# Mutating a minibinder against an Emticicia adhesin

The target was an adhesin from Emticicia.

Target sequence: MIVFTPEAKKEILRTFSSPGIPDGYALRVGMKGGACSGSYLLGLDKASVHDEVYEIEGVVVVIDRRHLMYVIGTKIDYTQTDAGAGFVIMKE

Starting binder: HKKKFDAFVLLIDKKVGQISYSKAKAEENEDGKVDVKATLKSGKEYYITLDVKAEELEEKYYDAIAIDKNGNTLEALVLVFKKEQ

This is the structural model for those sequences.
């Protein structure tokens, strides 16, 4: 199960309510790169036949089945740093 | 006179483990490739050129490097939306 902090959920919902995003896009949670050097990915994407689709706290989330074991149990936060605001994805 | 697109940009800062995103504008440049400008909520701007011709553009994420006006770089992923018809 993926957990959103209140700030992360607020920012995600704001993005999906904004104009300019075509229908059919959901929140992609996954991995970029290989298992040894991979990093988490968060963005917009359409579901494909290889994805599992969830509704988590009102957010439609798509996850590639190959990434599921790595992203289940993560916490998604939205924080402010010196570099600016952004998402941080962490294992508990 | 040049083609224009709406886009979505992910900026990946591996040093702090952050992912930022922004809606962006994309435009065909003089070489026929695609330039993308992302403006974050802070007002900070990043400039990207995709290594793809605008006429060959697909609605998928492209790997790229985002550059601010001071020359600092971040890894980027760019999704360019096709216009509705």
């Amino acid at each position: 199960m993926i957990v959103f902090t209140p700030e992360a959920k607020k920012e995600i919902l704001r993005t999906f309510s904004s104009p300019g995003i075509p229908d059919g896009y959901a929140l992609r949670v996954g991995m970029k790169g290989g298992a040894c050097s991979g990093s988490y990915l968060l963005g917009l994407d359409k579901a494909s036949v290889h994805d599992e689709v969830y509704e988590i706290e009102g957010v439609v989330v798509v996850i590639d089945r190959r990434h599921l074991m790595y992203v289940i149990g993560t916490k998604i936060d939205y924080t402010q740093t010196d570099a600016g605001a952004g998402f941080v994805i962490m294992k508990e | 006179h040049k083609k224009k697109f709406d886009a979505f940009v992910l900026l990946i800062d591996k040093k702090v483990g952050q992912i930022s995103y922004s809606k962006a504008k994309a435009e065909e440049n003089e070489d026929g490739k695609v330039d993308v400008k992302a403006t974050l909520k802070s007002g900070k701007e990043y400039y990207i050129t995709l290594d793809v011709k605008a006429e060959e553009l697909e609605e998928k994420y492209y790997d790229a490097i985002a550059i601010d006006k001071n020359g600092n770089t971040l890894e980027a992923l760019v999704l360019v939306f096709k216009k509705e018809q």

All structures and effects on binding were computed predictions, not measurements.

## F8I/I19F

The binder's Phe8, on strand 1, lay against target Gly43 and Leu44, while Ile19, on strand 2, touched target Leu41 and paired backbones with Phe87. The F8I/I19F variant was predicted to bind worse and was dropped. Phe19 exchanged Leu41 for target Tyr40, Phe87 and Ile89, and Ile8 lost Gly43. Either change in shape could have spoiled the fit.

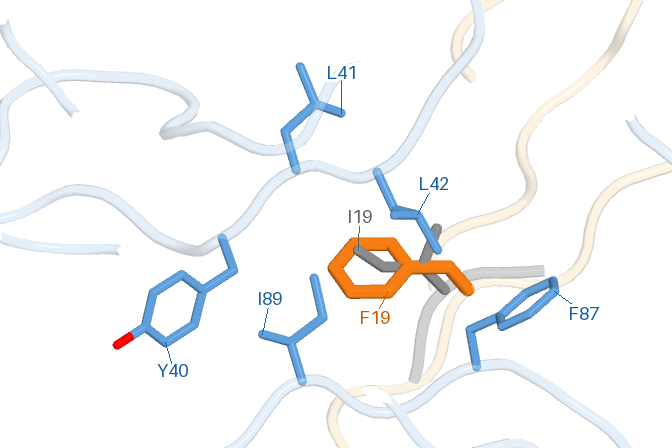
I19F near target Tyr40, Leu41 and Phe87, with the old side chain gray, the new one orange and target residues blue. Only one of the repeated predictions is pictured each time, with dashes for its possible hydrogen bonds; the discussion ignores those that don't recur across predictions.

## L77V/F81M

On binder strand 6, Leu77 touched target Lys32, and Phe81 rested on target Pro22 and Tyr25. It seemed that L77V/F81M left predicted affinity lower. Both replacements kept those partners, though perhaps with less snug packing.

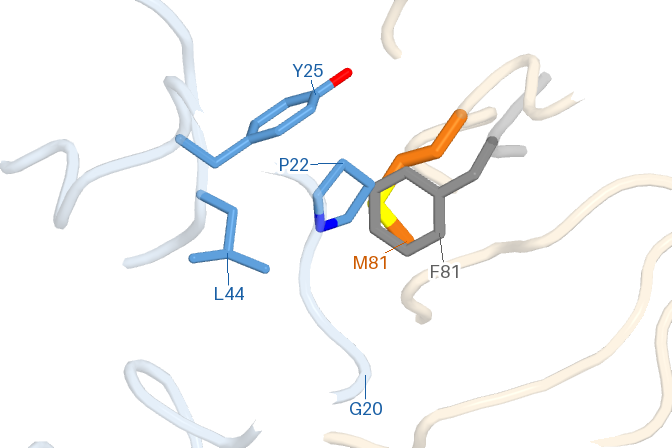
F81M beside target Pro22 and Tyr25.

## E84K

Glu84 sat in a binder loop without lasting target contact. Adding E84K was expected to make binding no different, and it was set aside. The lysine found no partner either, which probably made the charge reversal unimportant.

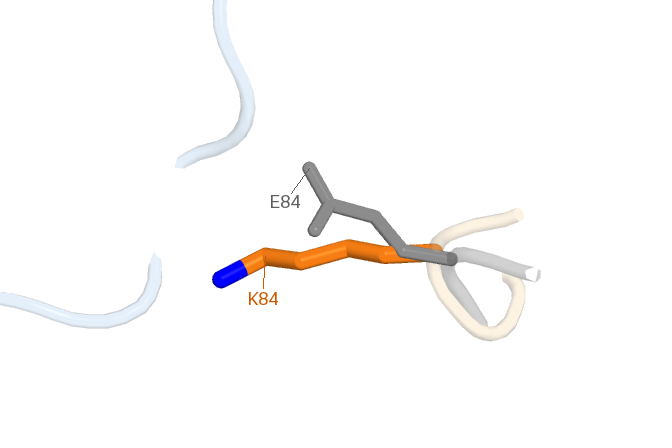
E84K, with no target residue close enough to draw.

## Y21M/E84K

This candidate paired E84K with a mutation of binder Tyr21, on strand 2, which hydrogen-bonded to target Thr15 and contacted both Thr15 and Phe87. The thing to know about Y21M/E84K is that it strengthened the modelled interaction, becoming the best design so far. Met21 kept the packing without the hydrogen bond, and binder Lys23 reached target Ser18. Since E84K alone was neutral, methionine was the likely cause, perhaps settling in more easily than a rigid ring.

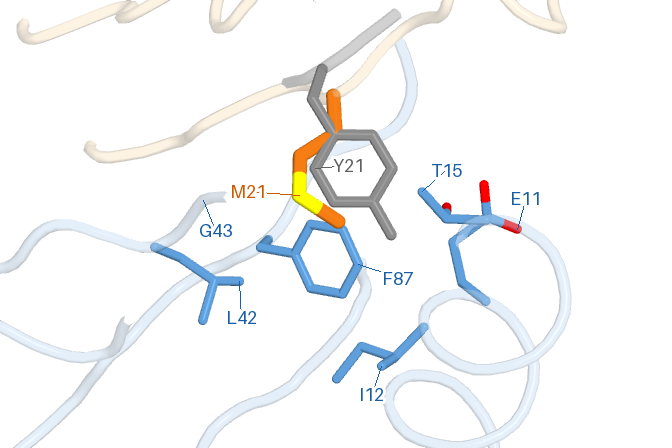
Y21M near target Thr15 and Phe87.

## F8L/L10V/A26G

On binder strand 1, Phe8 touched target Leu44, and Leu10 touched target Leu42 and Gly43; Ala26, on strand 2, had no stable partner. The prediction for F8L/L10V/A26G was a probable improvement, and all three were carried forward. Leu8 held Leu44, while Val10 only grazed the target. Binder Met21 and Leu79 gained target Gly43 and Leu44, respectively, although binder Ser20 lost a hydrogen bond. Smaller side chains may have let their neighbours approach, but no single mutation could be credited.

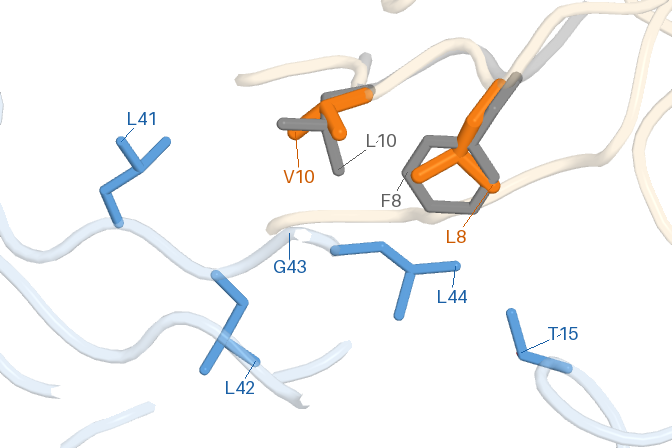
L10V and F8L opposite target Leu42, Gly43 and Leu44.

## D6T/E59Q/F81R

The binder's Asp6, on strand 1, brushed target Gly20, its loop residue Glu59 hydrogen-bonded to target Tyr25, and its Phe81 covered target Ile21, Pro22 and Tyr25. The D6T/E59Q/F81R variant was dropped, with far worse predicted binding. Thr6 lost contact, Gln59 lost the hydrogen bond, and Arg81 touched only Gly20. A charged side chain probably suited that hydrophobic patch poorly, though the other mutations may have contributed.

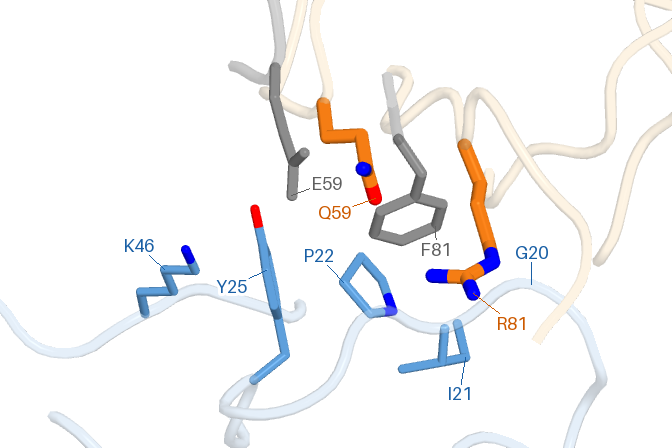
F81R and E59Q around target Ile21, Pro22 and Tyr25.

## G17N/E59W

Binder Gly17, on strand 2, skimmed target Phe87 and Val88, while Glu59 bonded to target Tyr25. G17N/E59W appeared to leave computed affinity lower. Asn17 remained peripheral and Trp59 found no stable contact, so the missing hydrogen bond was a plausible cost.

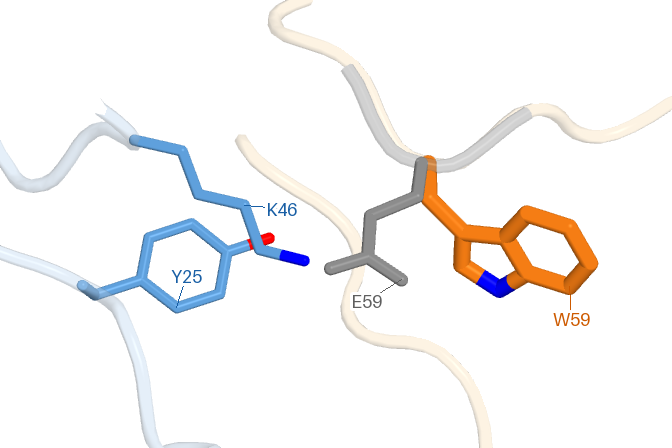
E59W near target Tyr25 and Lys46.

## L77E

Binder Leu77 lay against target Lys32 and Leu41. Adding L77E was predicted to make little difference to binding, so leucine stayed. Glutamate formed a salt bridge with Lys32 but gave up Leu41, apparently an even trade.

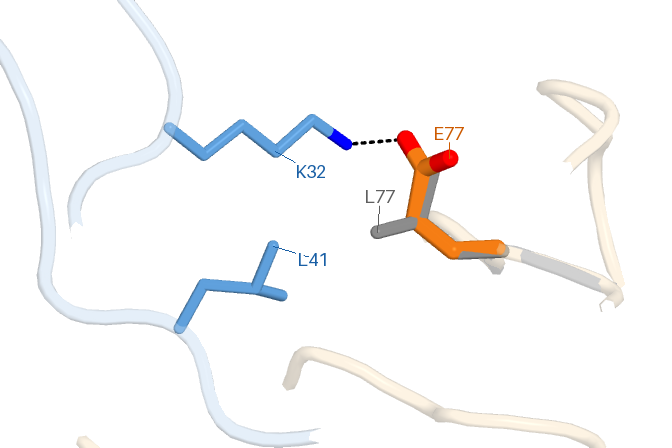
L77E beside target Lys32 and Leu41.

## L8V/F81M

Binder Leu8 contacted target Leu44, and Phe81 covered target Ile21, Pro22 and Tyr25. The point about L8V/F81M is that it weakened the predicted interaction. Val8 scarcely reached the target, whereas Met81 kept the ring's partners. Shorter reach or lost aromatic packing could explain the decline.

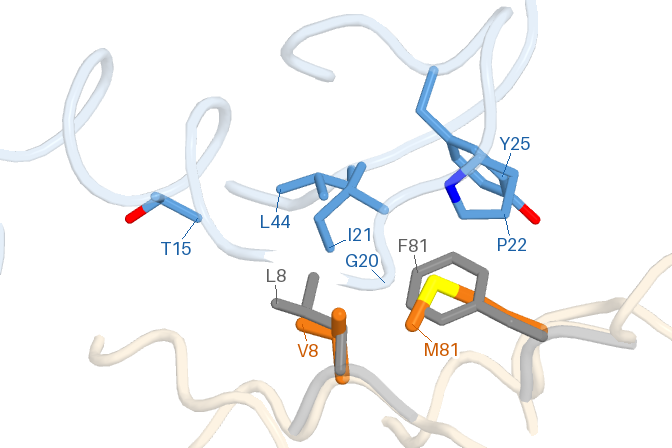
F81M and L8V near target Ile21, Tyr25 and Leu44.

## V16T

Val16, in a binder loop, lightly touched target Ala83. V16T came out of the prediction as a probable wash and was not kept. Threonine made no lasting contact, suggesting that the original one mattered little.

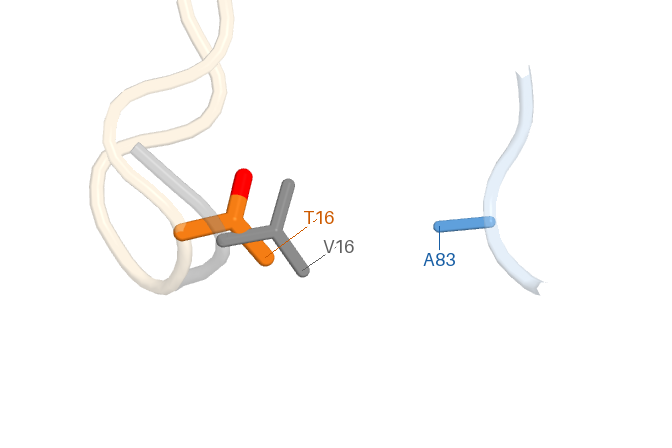
V16T near target Ala83.

## I12D/I19A

Binder Ile12, on strand 1, leaned on target Lys32, and Ile19 on target Leu41. The I12D/I19A variant was modelled as binding worse and was discarded. Ala19 kept the backbone bond but lost Leu41, and Asp12 merely brushed target Ser39, forming no salt bridge with Lys32. Binder Leu77 also lost its contacts, as though a hydrophobic cluster had loosened.

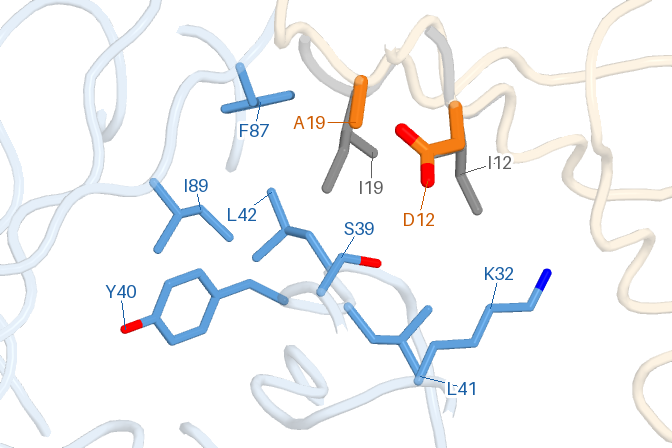
I19A and I12D near target Lys32, Ser39 and Leu41.

## I19L/E59V

Binder Ile19 met target Leu41, and Glu59 bonded to target Tyr25. It seemed that I19L/E59V lowered the expected affinity. Leu19 preserved the isoleucine's contacts, but Val59 could not hydrogen-bond to the tyrosine. That loss was a reasonable suspect, although altered branching at position 19 could also have mattered.

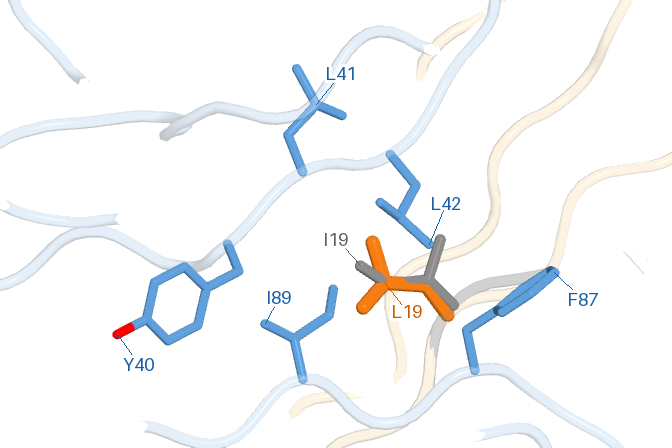
I19L beside target Leu41 and Phe87.

## L77F

This candidate put a ring in place of binder Leu77, which touched target Lys32 and Leu41. Adding L77F was expected to leave binding about the same, and it was not retained. Phe77 kept both partners while binder Ile12 lost Lys32, so the extra bulk apparently bought nothing.

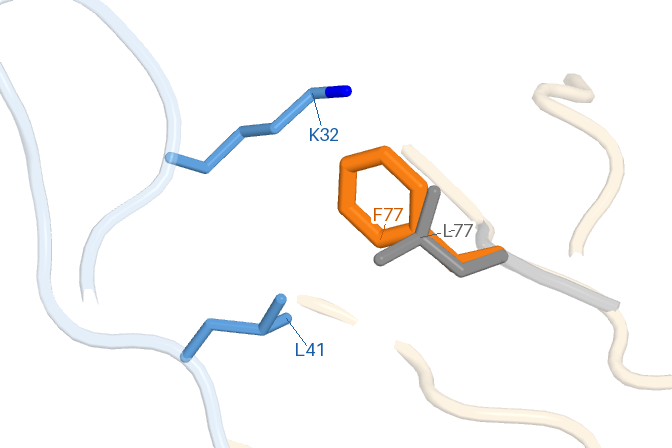
L77F beside target Lys32 and Leu41.

## I19A/F81V

These mutations shrank binder Ile19, over target Leu41, and Phe81, over target Ile21, Pro22 and Tyr25. The thing to know about I19A/F81V is that it greatly weakened the predicted interaction. The binder could not be placed reliably, leaving no contacts to interpret. Trimming two hydrophobic contacts together may have left too little to anchor it.

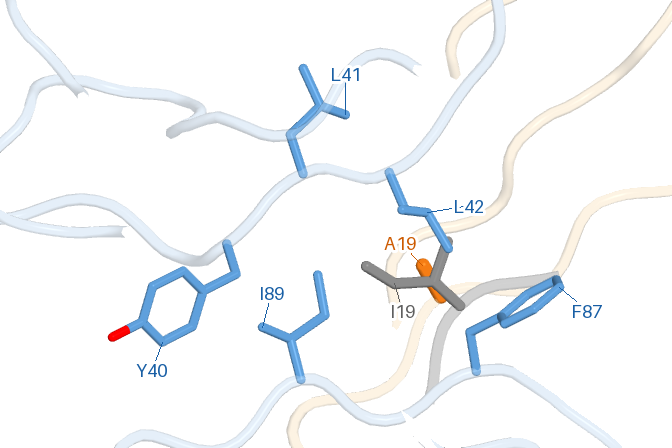
I19A with target Leu41 and Phe87.

## A7V

Ala7, on binder strand 1, had no persistent target contact. A7V was computed to be a probable improvement and joined the best design so far. Val7 made no contact either, but binder Lys23 gained target Gly20, and binder Glu59 formed a salt bridge with target Lys46. The effect was presumably indirect; the contacts did not reveal how it arose.

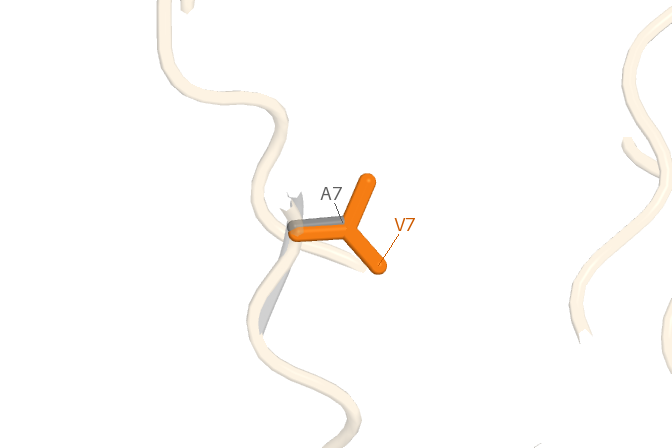
A7V, with no target residue near enough to show.

## S20I/K23A

On binder strand 2, Ser20 grazed target Ala85, while Lys23 touched target Ser18 and Gly20 and bonded to the backbone of Pro19. The S20I/K23A variant was a keeper, predicted to bind better. Ile20 only skimmed target Ala85 and Gly86, but binder Ala23 and Leu8 both reached target Ile21. Closer nonpolar packing may have outweighed the lost polar contacts, which included Glu59's salt bridge.

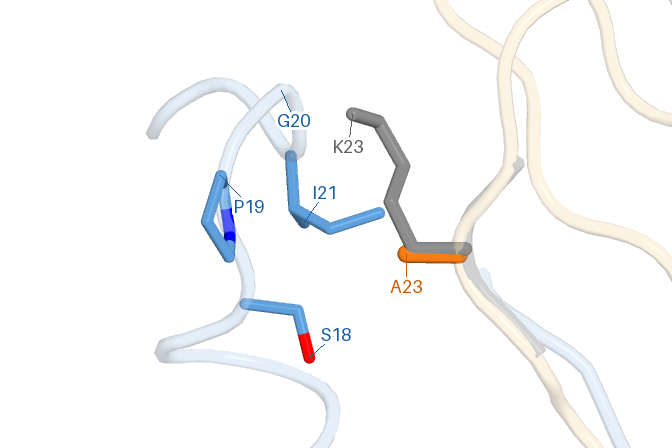
K23A beside target Ser18, Pro19, Gly20 and Ile21.

## L79V/F81L

On binder strand 6, Leu79 spanned target Tyr25 and Leu44, next to Phe81 on target Ile21, Pro22 and Tyr25. L79V/F81L appeared to leave predicted affinity lower. Leu81 retained those partners, but Val79 lost Tyr25 and hardly reached Leu44. The smaller pair probably covered this surface less fully.

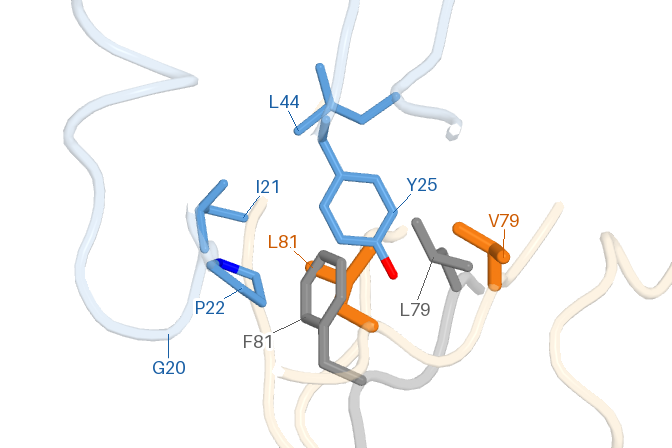
F81L and L79V near target Pro22, Tyr25 and Leu44.

## L8F/A23I/E75N

Binder Leu8 and Ala23 shared target Ile21, with Leu8 also on target Leu44, while Glu75, on strand 6, formed a salt bridge with target Lys32. Adding L8F/A23I/E75N was expected to make binding weaker. Phe8 swapped Ile21 for target Gly43, Ile23 added target Ser18, and Asn75 lost the bridge. Crowding or the missing charge could have been responsible.

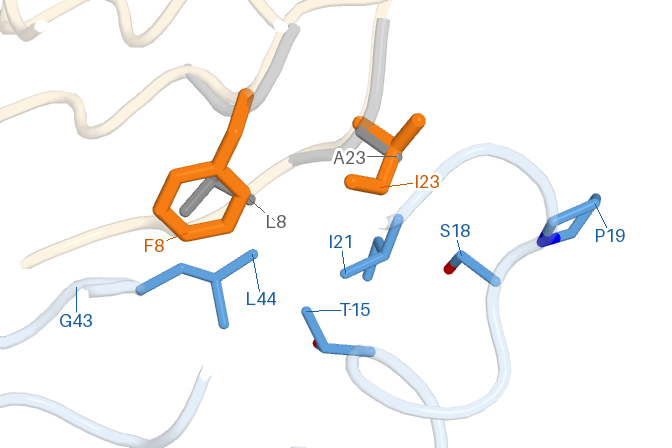
L8F and A23I near target Ser18, Ile21, Gly43 and Leu44.

## I19F/K41Y/E75D

Binder Ile19 touched target Leu41, and Glu75 paired with target Lys32. The binder's loop residue Lys41 formed a salt bridge with target Glu11 while lying against the like-charged Arg14. The point about I19F/K41Y/E75D is that it weakened the modelled interaction. Phe19 spread over more of the target, but Tyr41 and the shorter Asp75 lost their salt bridges, which the ring apparently could not offset.

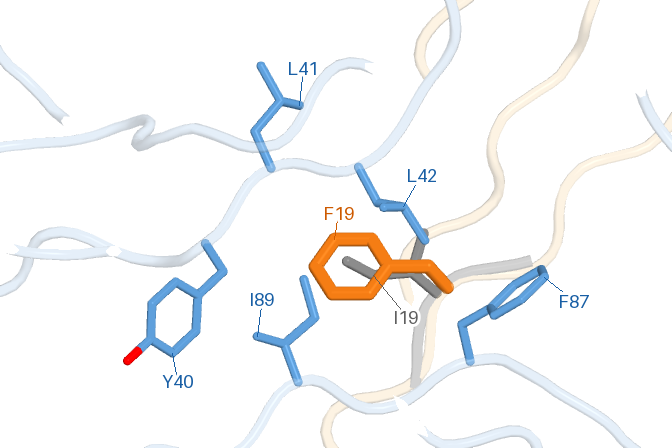
I19F among target Tyr40, Leu41, Leu42, Phe87 and Ile89.

## The final design and what the target wants

The overall best design carried A7V/F8L/L10V/S20I/Y21M/K23A/A26G/E84K. It was predicted to bind far better than the start, with a confidently modelled interface.

Final binder: HKKKFDVLVVLIDKKVGQIIMSAAKGEENEDGKVDVKATLKSGKEYYITLDVKAEELEEKYYDAIAIDKNGNTLEALVLVFKKKQ

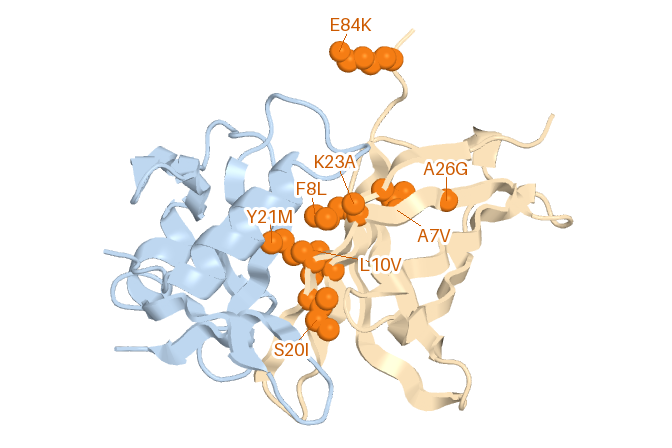
The final complex, with the target pale blue, the binder pale orange and side chains that differ from the start as orange spheres.

The predictions favored a hydrophobic sheet face with closely matched side-chain sizes. On binder strand 2, that meant Ile19 against target Leu41, backbone-paired with Phe87, flexible Met21 against target Thr15 and Phe87, and small Ala23 against target Ile21. Binder Leu8, Leu79 and aromatic Phe81 covered the target's Ile21, Pro22, Tyr25 and Leu44. Binder position 77 was more tolerant, accepting glutamate or phenylalanine.

Around this core, the favored designs kept binder Lys41, Glu59 and Glu75 paired with target Glu11, Tyr25 and Lys32, respectively. Binder Gln18 and Tyr61 hydrogen-bonded to the target backbone but were never varied.

The predictions argued against replacing binder Ile19 or Phe81, shortening Leu8 or Leu79, or removing those polar pairs, although all such mutations came in combinations and their individual costs remained uncertain. Extra bulk or extra contacts alone were no guarantee of better predicted binding.